User: A tryptophan on one helix of my target, a barstar (barnase inhibitor) domain-containing protein from bacteria, sits in the middle of a site modelled with a nanobody against it.

Target sequence: MVHIDANLITDWQTFHSVFAETFGFPKFYGLNMNAWVDCLSYLDDPSAEMSTVHVQPGQTLALVIDNAQSFKHRCPEQFEALVECAAFVNWRVVVAGGAPLLALAFYV

Starting nanobody: DVQLVESGGGLVQPGGSLRLSCAASGFTFGTFIAGWFRQAPGKEREFIGAISGTGAFIYYEVSEKGRFTISRDNSKNTLYLQMNSLRPEDTAVYYCAAARISGSESRTAYWGQGTLVTVSS

Structure prediction before any mutation:
Amino acid sequence: MVHIDANLITDWQTFHSVFAETFGFPKFYGLNMNAWVDCLSYLDDPSAEMSTVHVQPGQTLALVIDNAQSFKHRCPEQFEALVECAAFVNWRVVVAGGAPLLALAFYV
Amino acid sequence: DVQLVESGGGLVQPGGSLRLSCAASGFTFGTFIAGWFRQAPGKEREFIGAISGTGAFIYYEVSEKGRFTISRDNSKNTLYLQMNSLRPEDTAVYYCAAARISGSESRTAYWGQGTLVTVSS
Repeated sequence: MVHIDANLITDWQTFHSVFAETFGFPKFYGLNMNAWVDCLSYLDDPSAEMSTVHVQPGQTLALVIDNAQSFKHRCPEQFEALVECAAFVNWRVVVAGGAPLLALAFYV
Repeated sequence: DVQLVESGGGLVQPGGSLRLSCAASGFTFGTFIAGWFRQAPGKEREFIGAISGTGAFIYYEVSEKGRFTISRDNSKNTLYLQMNSLRPEDTAVYYCAAARISGSESRTAYWGQGTLVTVSS
């Protein structure tokens, strides 16, 4: 599992830096949610070199968002983007009948 | 029950435009991510892009950037694909798909039957 301390996130810049550092996104990471979805869509493919965090094919990564209640109140746009874009990461796999790549866990 | 029905396919000349629709029924469409795929004869099904339930986020496969636009109208339970600058290689059956965003039904996915687009001079 991976923990994100959402107290470190106060704007879009810190959202992207926290996730890029935690997951080891590549140097060319574009600092946007399409890039975020792209990077995390390859969690089960280390050869794509889109992250340093991986799962085996068919496994799901538990992504735990600590301090999510204060995060949601402080940064509603970033919180909404996190929830919606995690669903995008899973969508292609779920549509094909597979297990999701991410499982968000938070308390709000 | 959930049903997705594509429409708007047909014959179009190169350089032309076409708008596909995907009508959803039997569920609250706004809670589903919805998207488009296509399959040309003899090829694997290809992902085009998807749009979030609210429409706030749209993801496109890089190869389709700029020519295709995905939108949705949740008041009509309808997903759209606007295709511009069409080329013969865009000839394919176009499918819509939807999957629930969250909850215990996150593994439930629905597919339409497809609509044929032919781009030919």

What surrounds that tryptophan?

Expert: With each chain numbered sequentially, it is target Trp91, surrounded by binder Ile33, Phe37, Phe47, Ala50 and Ala97. Nearby, the target offers hydrophobic Phe88 and Val95, acidic Asp38, Glu80 and Glu84, and basic Arg92. All structures and outcomes here are computed, with no experimental check.

User: True or false: with p.Ile33Val and p.Ser106Glu, the nanobody is predicted to bind less well than at the start.

Expert: True, predicted binding weakens. In CDR1, Ile33 lay against target Ala87, Phe88 and Trp91, while Ser106 in CDR3 only grazed target Val94. The variant cannot be placed reliably, and either edit could be responsible. The start remains the running best.

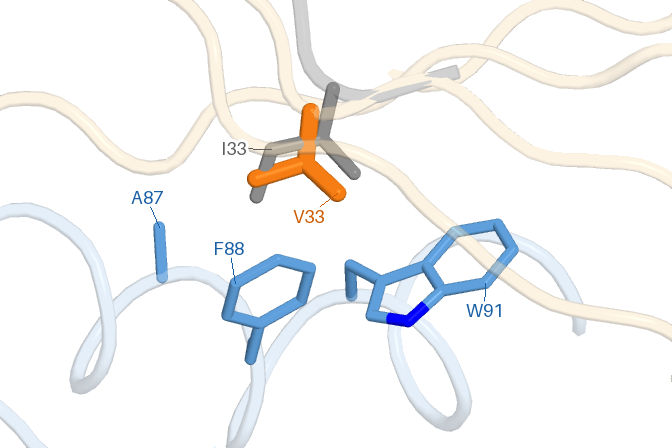
Binder p.Ile33Val is shown by target Ala87, Phe88 and Trp91, with the old side chain gray, the new orange and the target blue. Only one of the repeated predictions is pictured each time, with dashes for its possible hydrogen bonds; a bond that most other predictions lack is treated as absent in the text.

User: How would binding shift if the binder took on p.Gly53Arg and p.Ile58Thr in CDR2?

Expert: It is predicted to strengthen, and both edits carry forward. Gly53 hardly reached target Glu84, whereas the long, positive arginine forms a salt bridge with it. Position 58 only brushes target Asn34 and Phe88 either way, and binder Ala99 gains contact with target Trp91. The bridge is a plausible cause, though this trial does not isolate it.

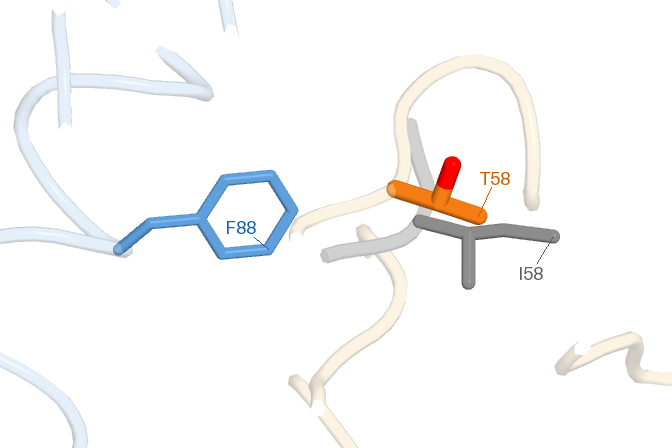
Binder p.Ile58Thr is shown beside target Phe88.

User: Suppose p.Arg53Trp were present. Would this become a poorer binder?

Expert: Yes, a poorer one by prediction, so arginine stays. Tryptophan rests against target Glu84 and Ala87 but gives up the salt bridge, and binder Tyr60 loses its backbone hydrogen bond to target Asn34. New hydrogen bonds from binder Ser52 and Thr54 to Glu84 apparently do not compensate.

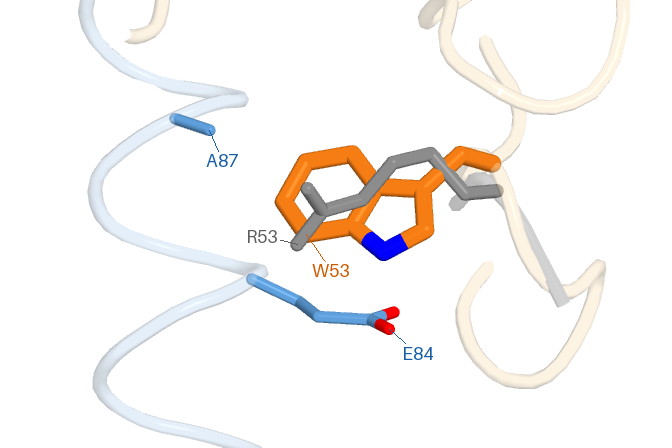
Binder p.Arg53Trp is shown with target Glu84 and Ala87.

User: True or false: with p.Gly35Leu and p.Phe57Lys, the binder falls short of the running best.

Expert: True, predicted binding is far weaker, and both are dropped. Gly35 in CDR1 skimmed target Trp91, and Phe57 in CDR2 covered target Glu80, Ala81, Glu84, Cys85 and Phe88. No dependable arrangement emerges. Losing that ring or crowding Trp91 with leucine could each be the cause.

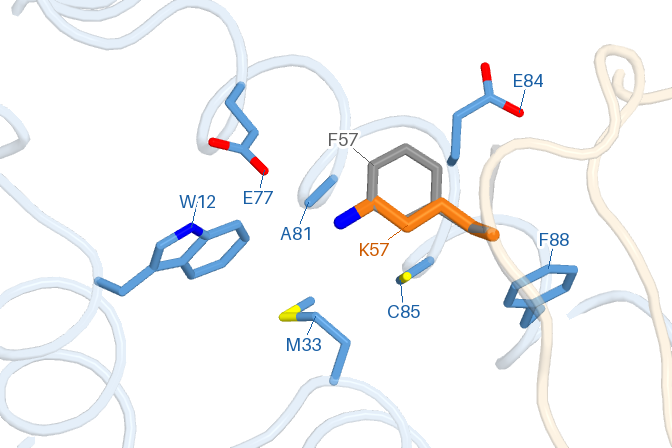
Binder p.Phe57Lys is overlaid on the earlier pose near target Ala81, Cys85 and Phe88.

User: How would binding respond to p.Ala34Ser and p.Arg107Asp?

Expert: It is predicted to weaken greatly, so neither stays. Ala34 in CDR1 scarcely met target Trp91, while Arg107 in CDR3 leaned on target Val94. Reversing a charge might be unwelcome against an acidic site, but the variant has no trustworthy placement to show it.

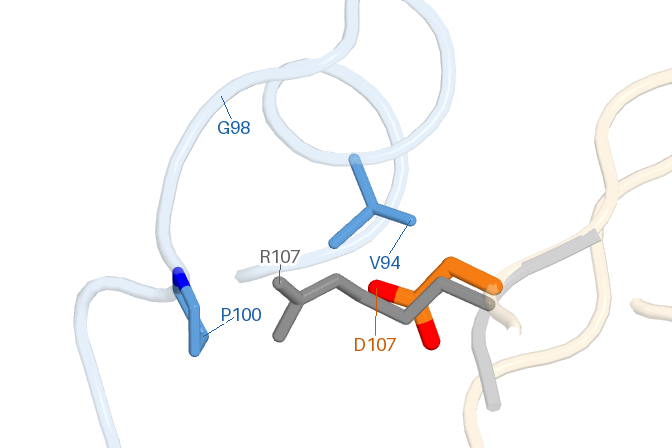
Binder p.Arg107Asp is overlaid on the earlier pose near target Val94, Gly98 and Pro100.

User: Suppose p.Ala34Tyr and p.Thr108Leu were present. Would the binder be poorer?

Expert: No, it is predicted to be better, and becomes the running best. Tyr34 remains as marginal to target Trp91 as alanine was. In CDR3, Thr108 had no steady contact, but Leu108 lies against Trp91, a natural partner for a hydrophobic side chain. The binder also shifts, bringing its Arg53 into a salt bridge with target Glu80, so the credit is uncertain.

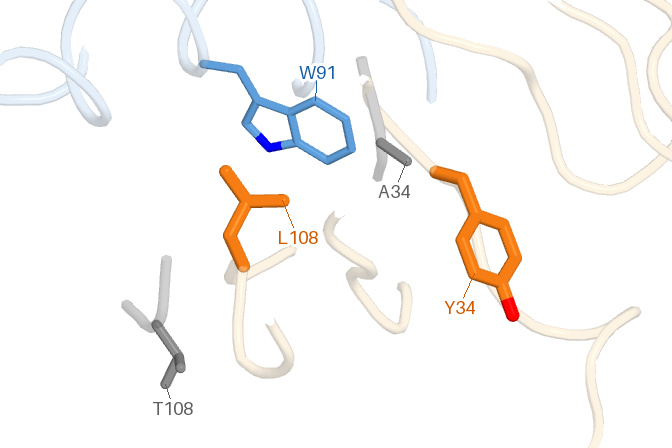
Binder p.Ala34Tyr and p.Thr108Leu are shown with target Trp91.

User: True or false: with p.Ser106Ile, the binder no longer binds as well as the running best.

Expert: False; predicted binding improves, and the edit is kept. Serine merely brushed target Ala87 and Trp91, while isoleucine settles against both and Asn90, probably covering more nonpolar surface. Target Glu80 also trades its salt bridge with binder Arg53 for a hydrogen bond with binder Thr54.

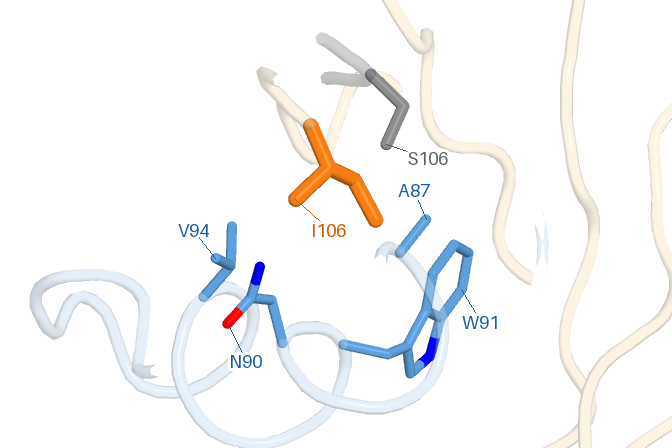
Binder p.Ser106Ile is shown with target Ala87, Asn90, Trp91 and Val94.

User: How would binding shift with p.Ile33Met and p.Ala99Leu?

Expert: It is expected to weaken, so both are discarded. Met33 keeps isoleucine's contacts with target Phe88 and Trp91 and adds Glu84 and Ala87. Leu99 in CDR3 meets Trp91 as alanine did. However, binder Ile101 loses target Ala87 and binder Ile106 loses Trp91, suggesting that the new side chains displace useful neighbours.

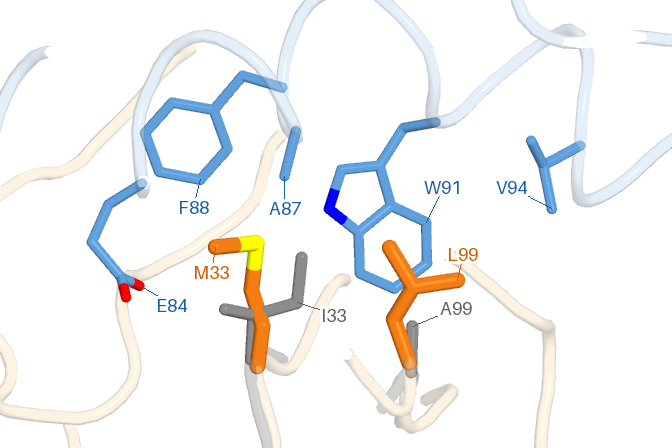
Binder p.Ile33Met and p.Ala99Leu are shown with target Glu84, Ala87, Phe88 and Trp91.

User: Suppose the binder carried p.Tyr59Arg and p.Ala98Glu. Would it be poorer?

Expert: Yes, far poorer in the prediction, and neither is kept. Tyr59 in CDR2 lay against target Asn34, Val37, Asp38 and Phe88, hydrogen bonding to Asp38 and Arg92. Ala98 in CDR3 grazed target Trp91. The variant finds no convincing fit, perhaps because one or both new charges sit badly near hydrophobic surface.

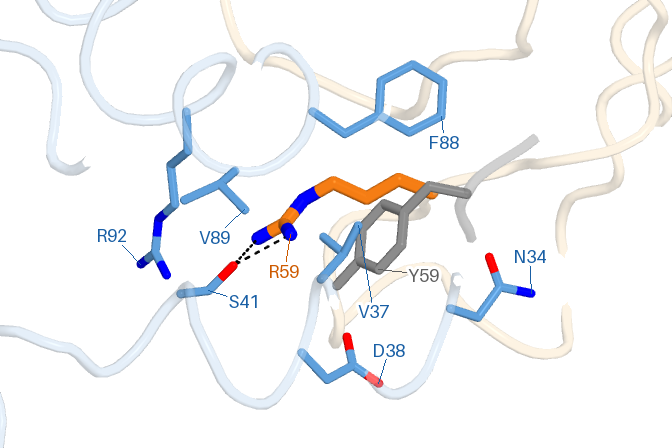
Binder p.Tyr59Arg is shown with target Asn34, Val37, Asp38, Phe88 and Arg92.

User: True or false: p.Phe57Tyr leaves the binder behind the running best.

Expert: True, modelled binding is much weaker, so phenylalanine stays. Its ring nestled among target Trp12, Met33, Glu80, Ala81 and Cys85. Tyrosine keeps only Ala81 and Cys85 while adding Phe88, and binder Thr54 loses its bond to Glu80. This largely nonpolar pocket seems to have no place for a hydroxyl.

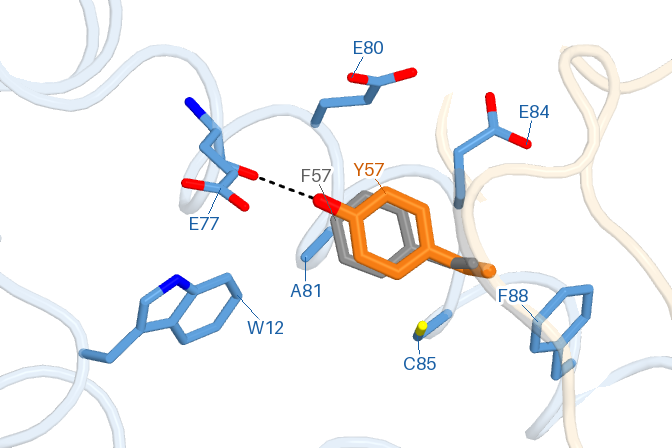
Binder p.Phe57Tyr is shown with target Trp12, Ala81, Cys85 and Phe88.

User: How would binding change with the reversal p.Tyr34Ala?

Expert: It is predicted to strengthen, giving a new running best. Neither residue does more than skim target Trp91, but binder Ala97 now meets that ring, and binder Ser104 gains contact with target Ala86 and a backbone hydrogen bond to Asn90. Alanine may let CDR3 settle closer, which also suggests that Leu108 supplied the earlier paired gain.

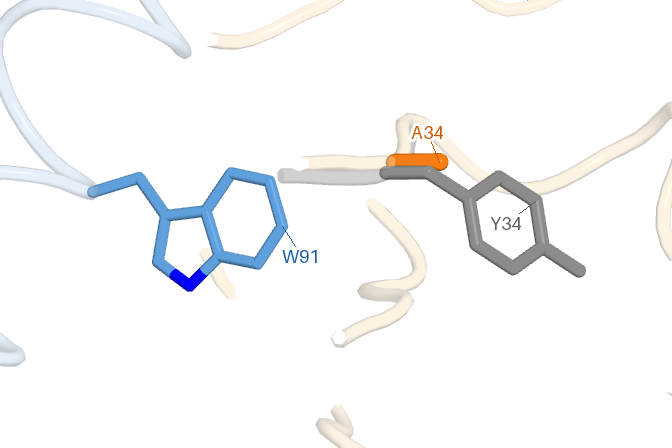
Binder p.Tyr34Ala is shown beside target Trp91.

User: Suppose p.Ile51Leu and p.Phe57His were present. Would binding suffer?

Expert: Yes, the predicted loss is large, and both are dropped. Position 51 in CDR2 stays at the fringe of target Phe88. His57 keeps target Trp12 and Ala81 but loses Glu80 and Cys85, and the bond from binder Thr54 to Glu80 disappears. A smaller, more polar ring may fill the pocket poorly, though Leu51 could contribute.

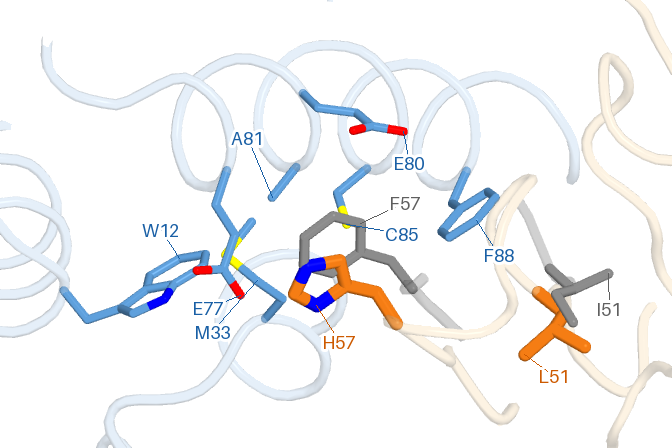
Binder p.Phe57His and p.Ile51Leu are shown with target Trp12, Glu80, Ala81, Cys85 and Phe88.

User: True or false: with p.Ser52Tyr and p.Arg53Ser, the binder no longer matches the running best.

Expert: True, it is predicted to bind far less well, so neither carries forward. Both original residues touched target Glu84, with Arg53 adding a salt bridge and a backbone hydrogen bond. No reliable complex is obtained. Crowding by tyrosine, loss of the charge, or both might explain it.

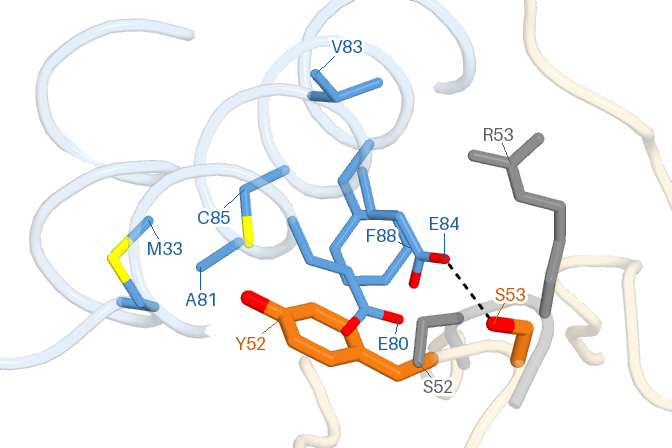
Binder p.Ser52Tyr and p.Arg53Ser are shown with target Glu80, Glu84 and Phe88.

User: How would binding shift if the present running best took on p.Arg53Trp?

Expert: It is predicted to weaken sharply, and arginine is retained. Tryptophan preserves the contact and backbone hydrogen bond with target Glu84 and hydrogen bonds to both Glu80 and Glu84. But the salt bridge goes, as does the bond from binder Thr54 to Glu80. Both trials of this edit suggest that charge matters here.

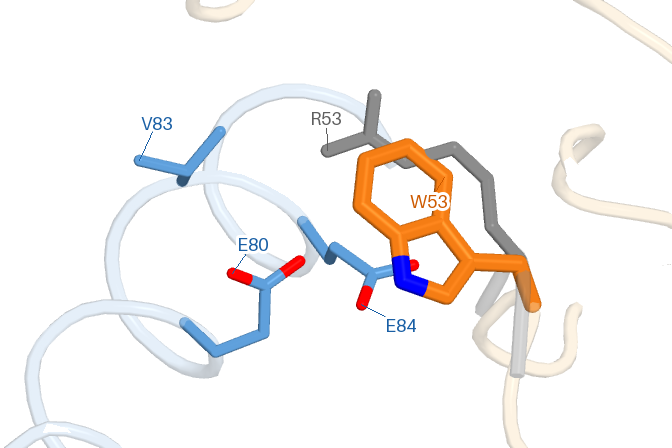
Binder p.Arg53Trp is shown with target Glu80, Val83 and Glu84.

User: Suppose p.Ala98Val were present. Would this be a poorer binder?

Expert: No, it is predicted to be about as good, and the running best keeps alanine. Either residue hardly reaches target Trp91, so the added bulk seems to offer the interface nothing.

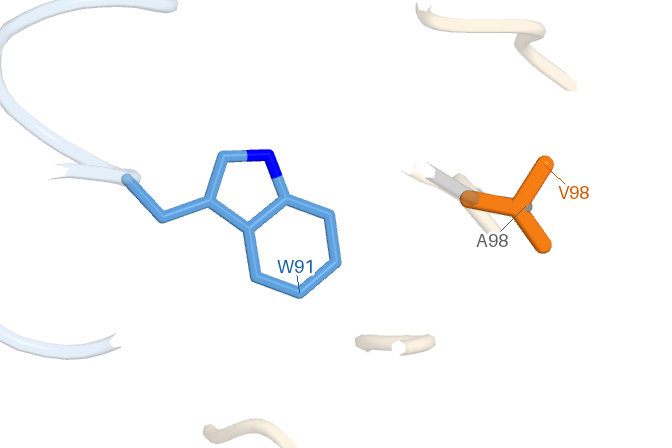
Binder p.Ala98Val is shown beside target Trp91.

User: True or false: with p.Tyr59Arg alone, the binder binds less well.

Expert: True, far less well by prediction, so tyrosine stays. Arginine still touches target Val37 and Phe88 and forms a salt bridge with Asp38, but it puts a positive charge beside target Arg92, where tyrosine made a hydrogen bond. Binder Ile33, Phe57 and Tyr60 also lose their respective links to target Phe88, Trp12 and Asn34. Repulsion and the missing ring probably outweigh the bridge.

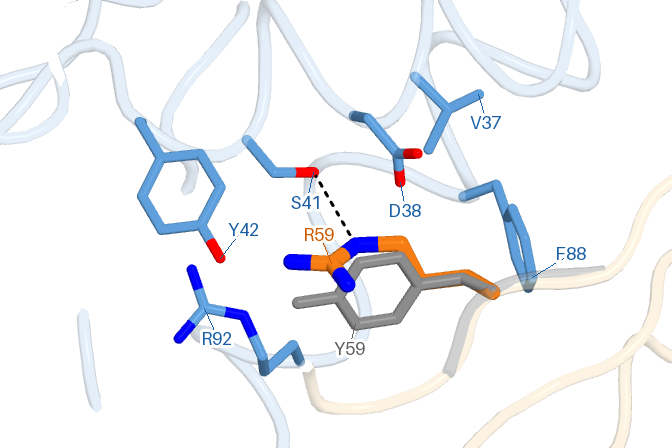
Binder p.Tyr59Arg is shown near target Asp38, Phe88 and Arg92, with the old binder overlaid on the new pose.

User: How would binding move with p.Ile51Met?

Expert: It is expected to weaken, so isoleucine remains. Both residues only graze target Phe88, and the contacts do not explain the loss.

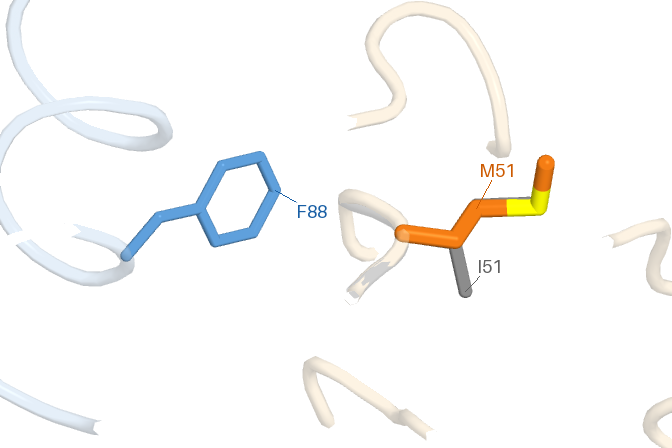
Binder p.Ile51Met is shown beside target Phe88.

User: Suppose p.Thr54Ser were present in CDR2. Would the binder be poorer?

Expert: No, predicted binding is about the same, and the running best is unchanged. Both hydroxyls hydrogen bond to target Glu80, so threonine's methyl group appears dispensable.

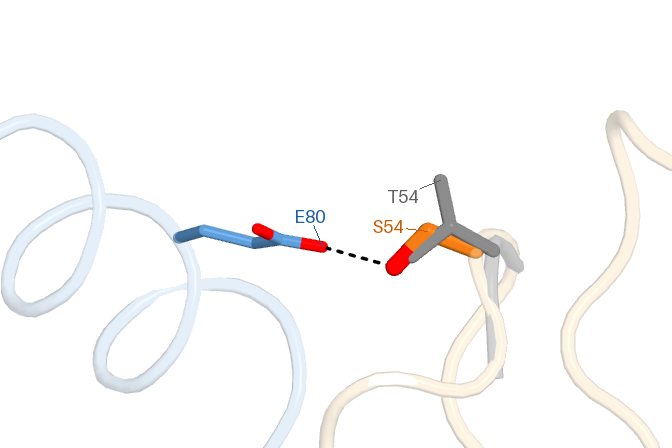
Binder p.Thr54Ser is shown beside target Glu80.

User: Which design is best overall?

Expert: The one carrying p.Gly53Arg, p.Ile58Thr, p.Ser106Ile and p.Thr108Leu. Its interface is modelled with confidence, and it is predicted to bind far better than the start.

Its sequence: DVQLVESGGGLVQPGGSLRLSCAASGFTFGTFIAGWFRQAPGKEREFIGAISRTGAFTYYEVSEKGRFTISRDNSKNTLYLQMNSLRPEDTAVYYCAAARISGSEIRLAYWGQGTLVTVSS

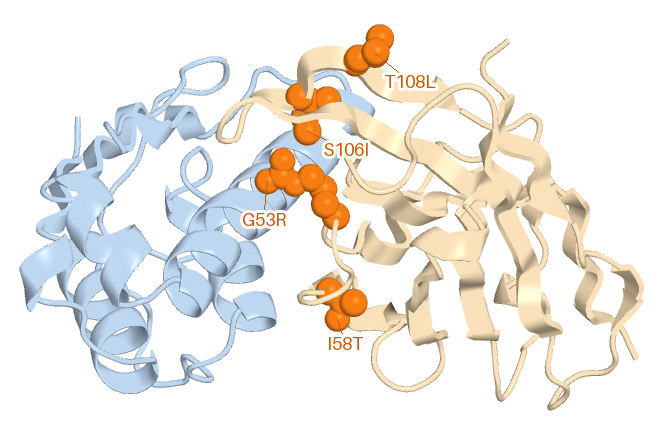
The whole final complex is shown with the target pale blue, the binder pale orange and side chains that differ from the start as orange spheres.

User: What does this target want from a binder?

Expert: The predictions favor a hydrophobic surround for target Trp91, built from binder Ile33, Phe37 and Ile106 and small alanines at 50, 97 and 99. Leucine at binder position 108 probably helps too, although it has no steady contact in the final model, and alanine is preferred to tyrosine at 34.

In CDR2, they favor phenylalanine at 57 for the pocket by target Trp12, Ala81 and Cys85, and tyrosine at 59 to link target Asp38 and Arg92. Binder position 53 does best with arginine facing target Glu84, while either threonine or serine at 54 serves target Glu80.

They disfavor polar or charged replacements at binder position 57, a positive charge at 59, trading the charge at 53 for bulk, and methionine at 51. Extra contacts around target Trp91 appear not to pay when they displace neighbours that already fit.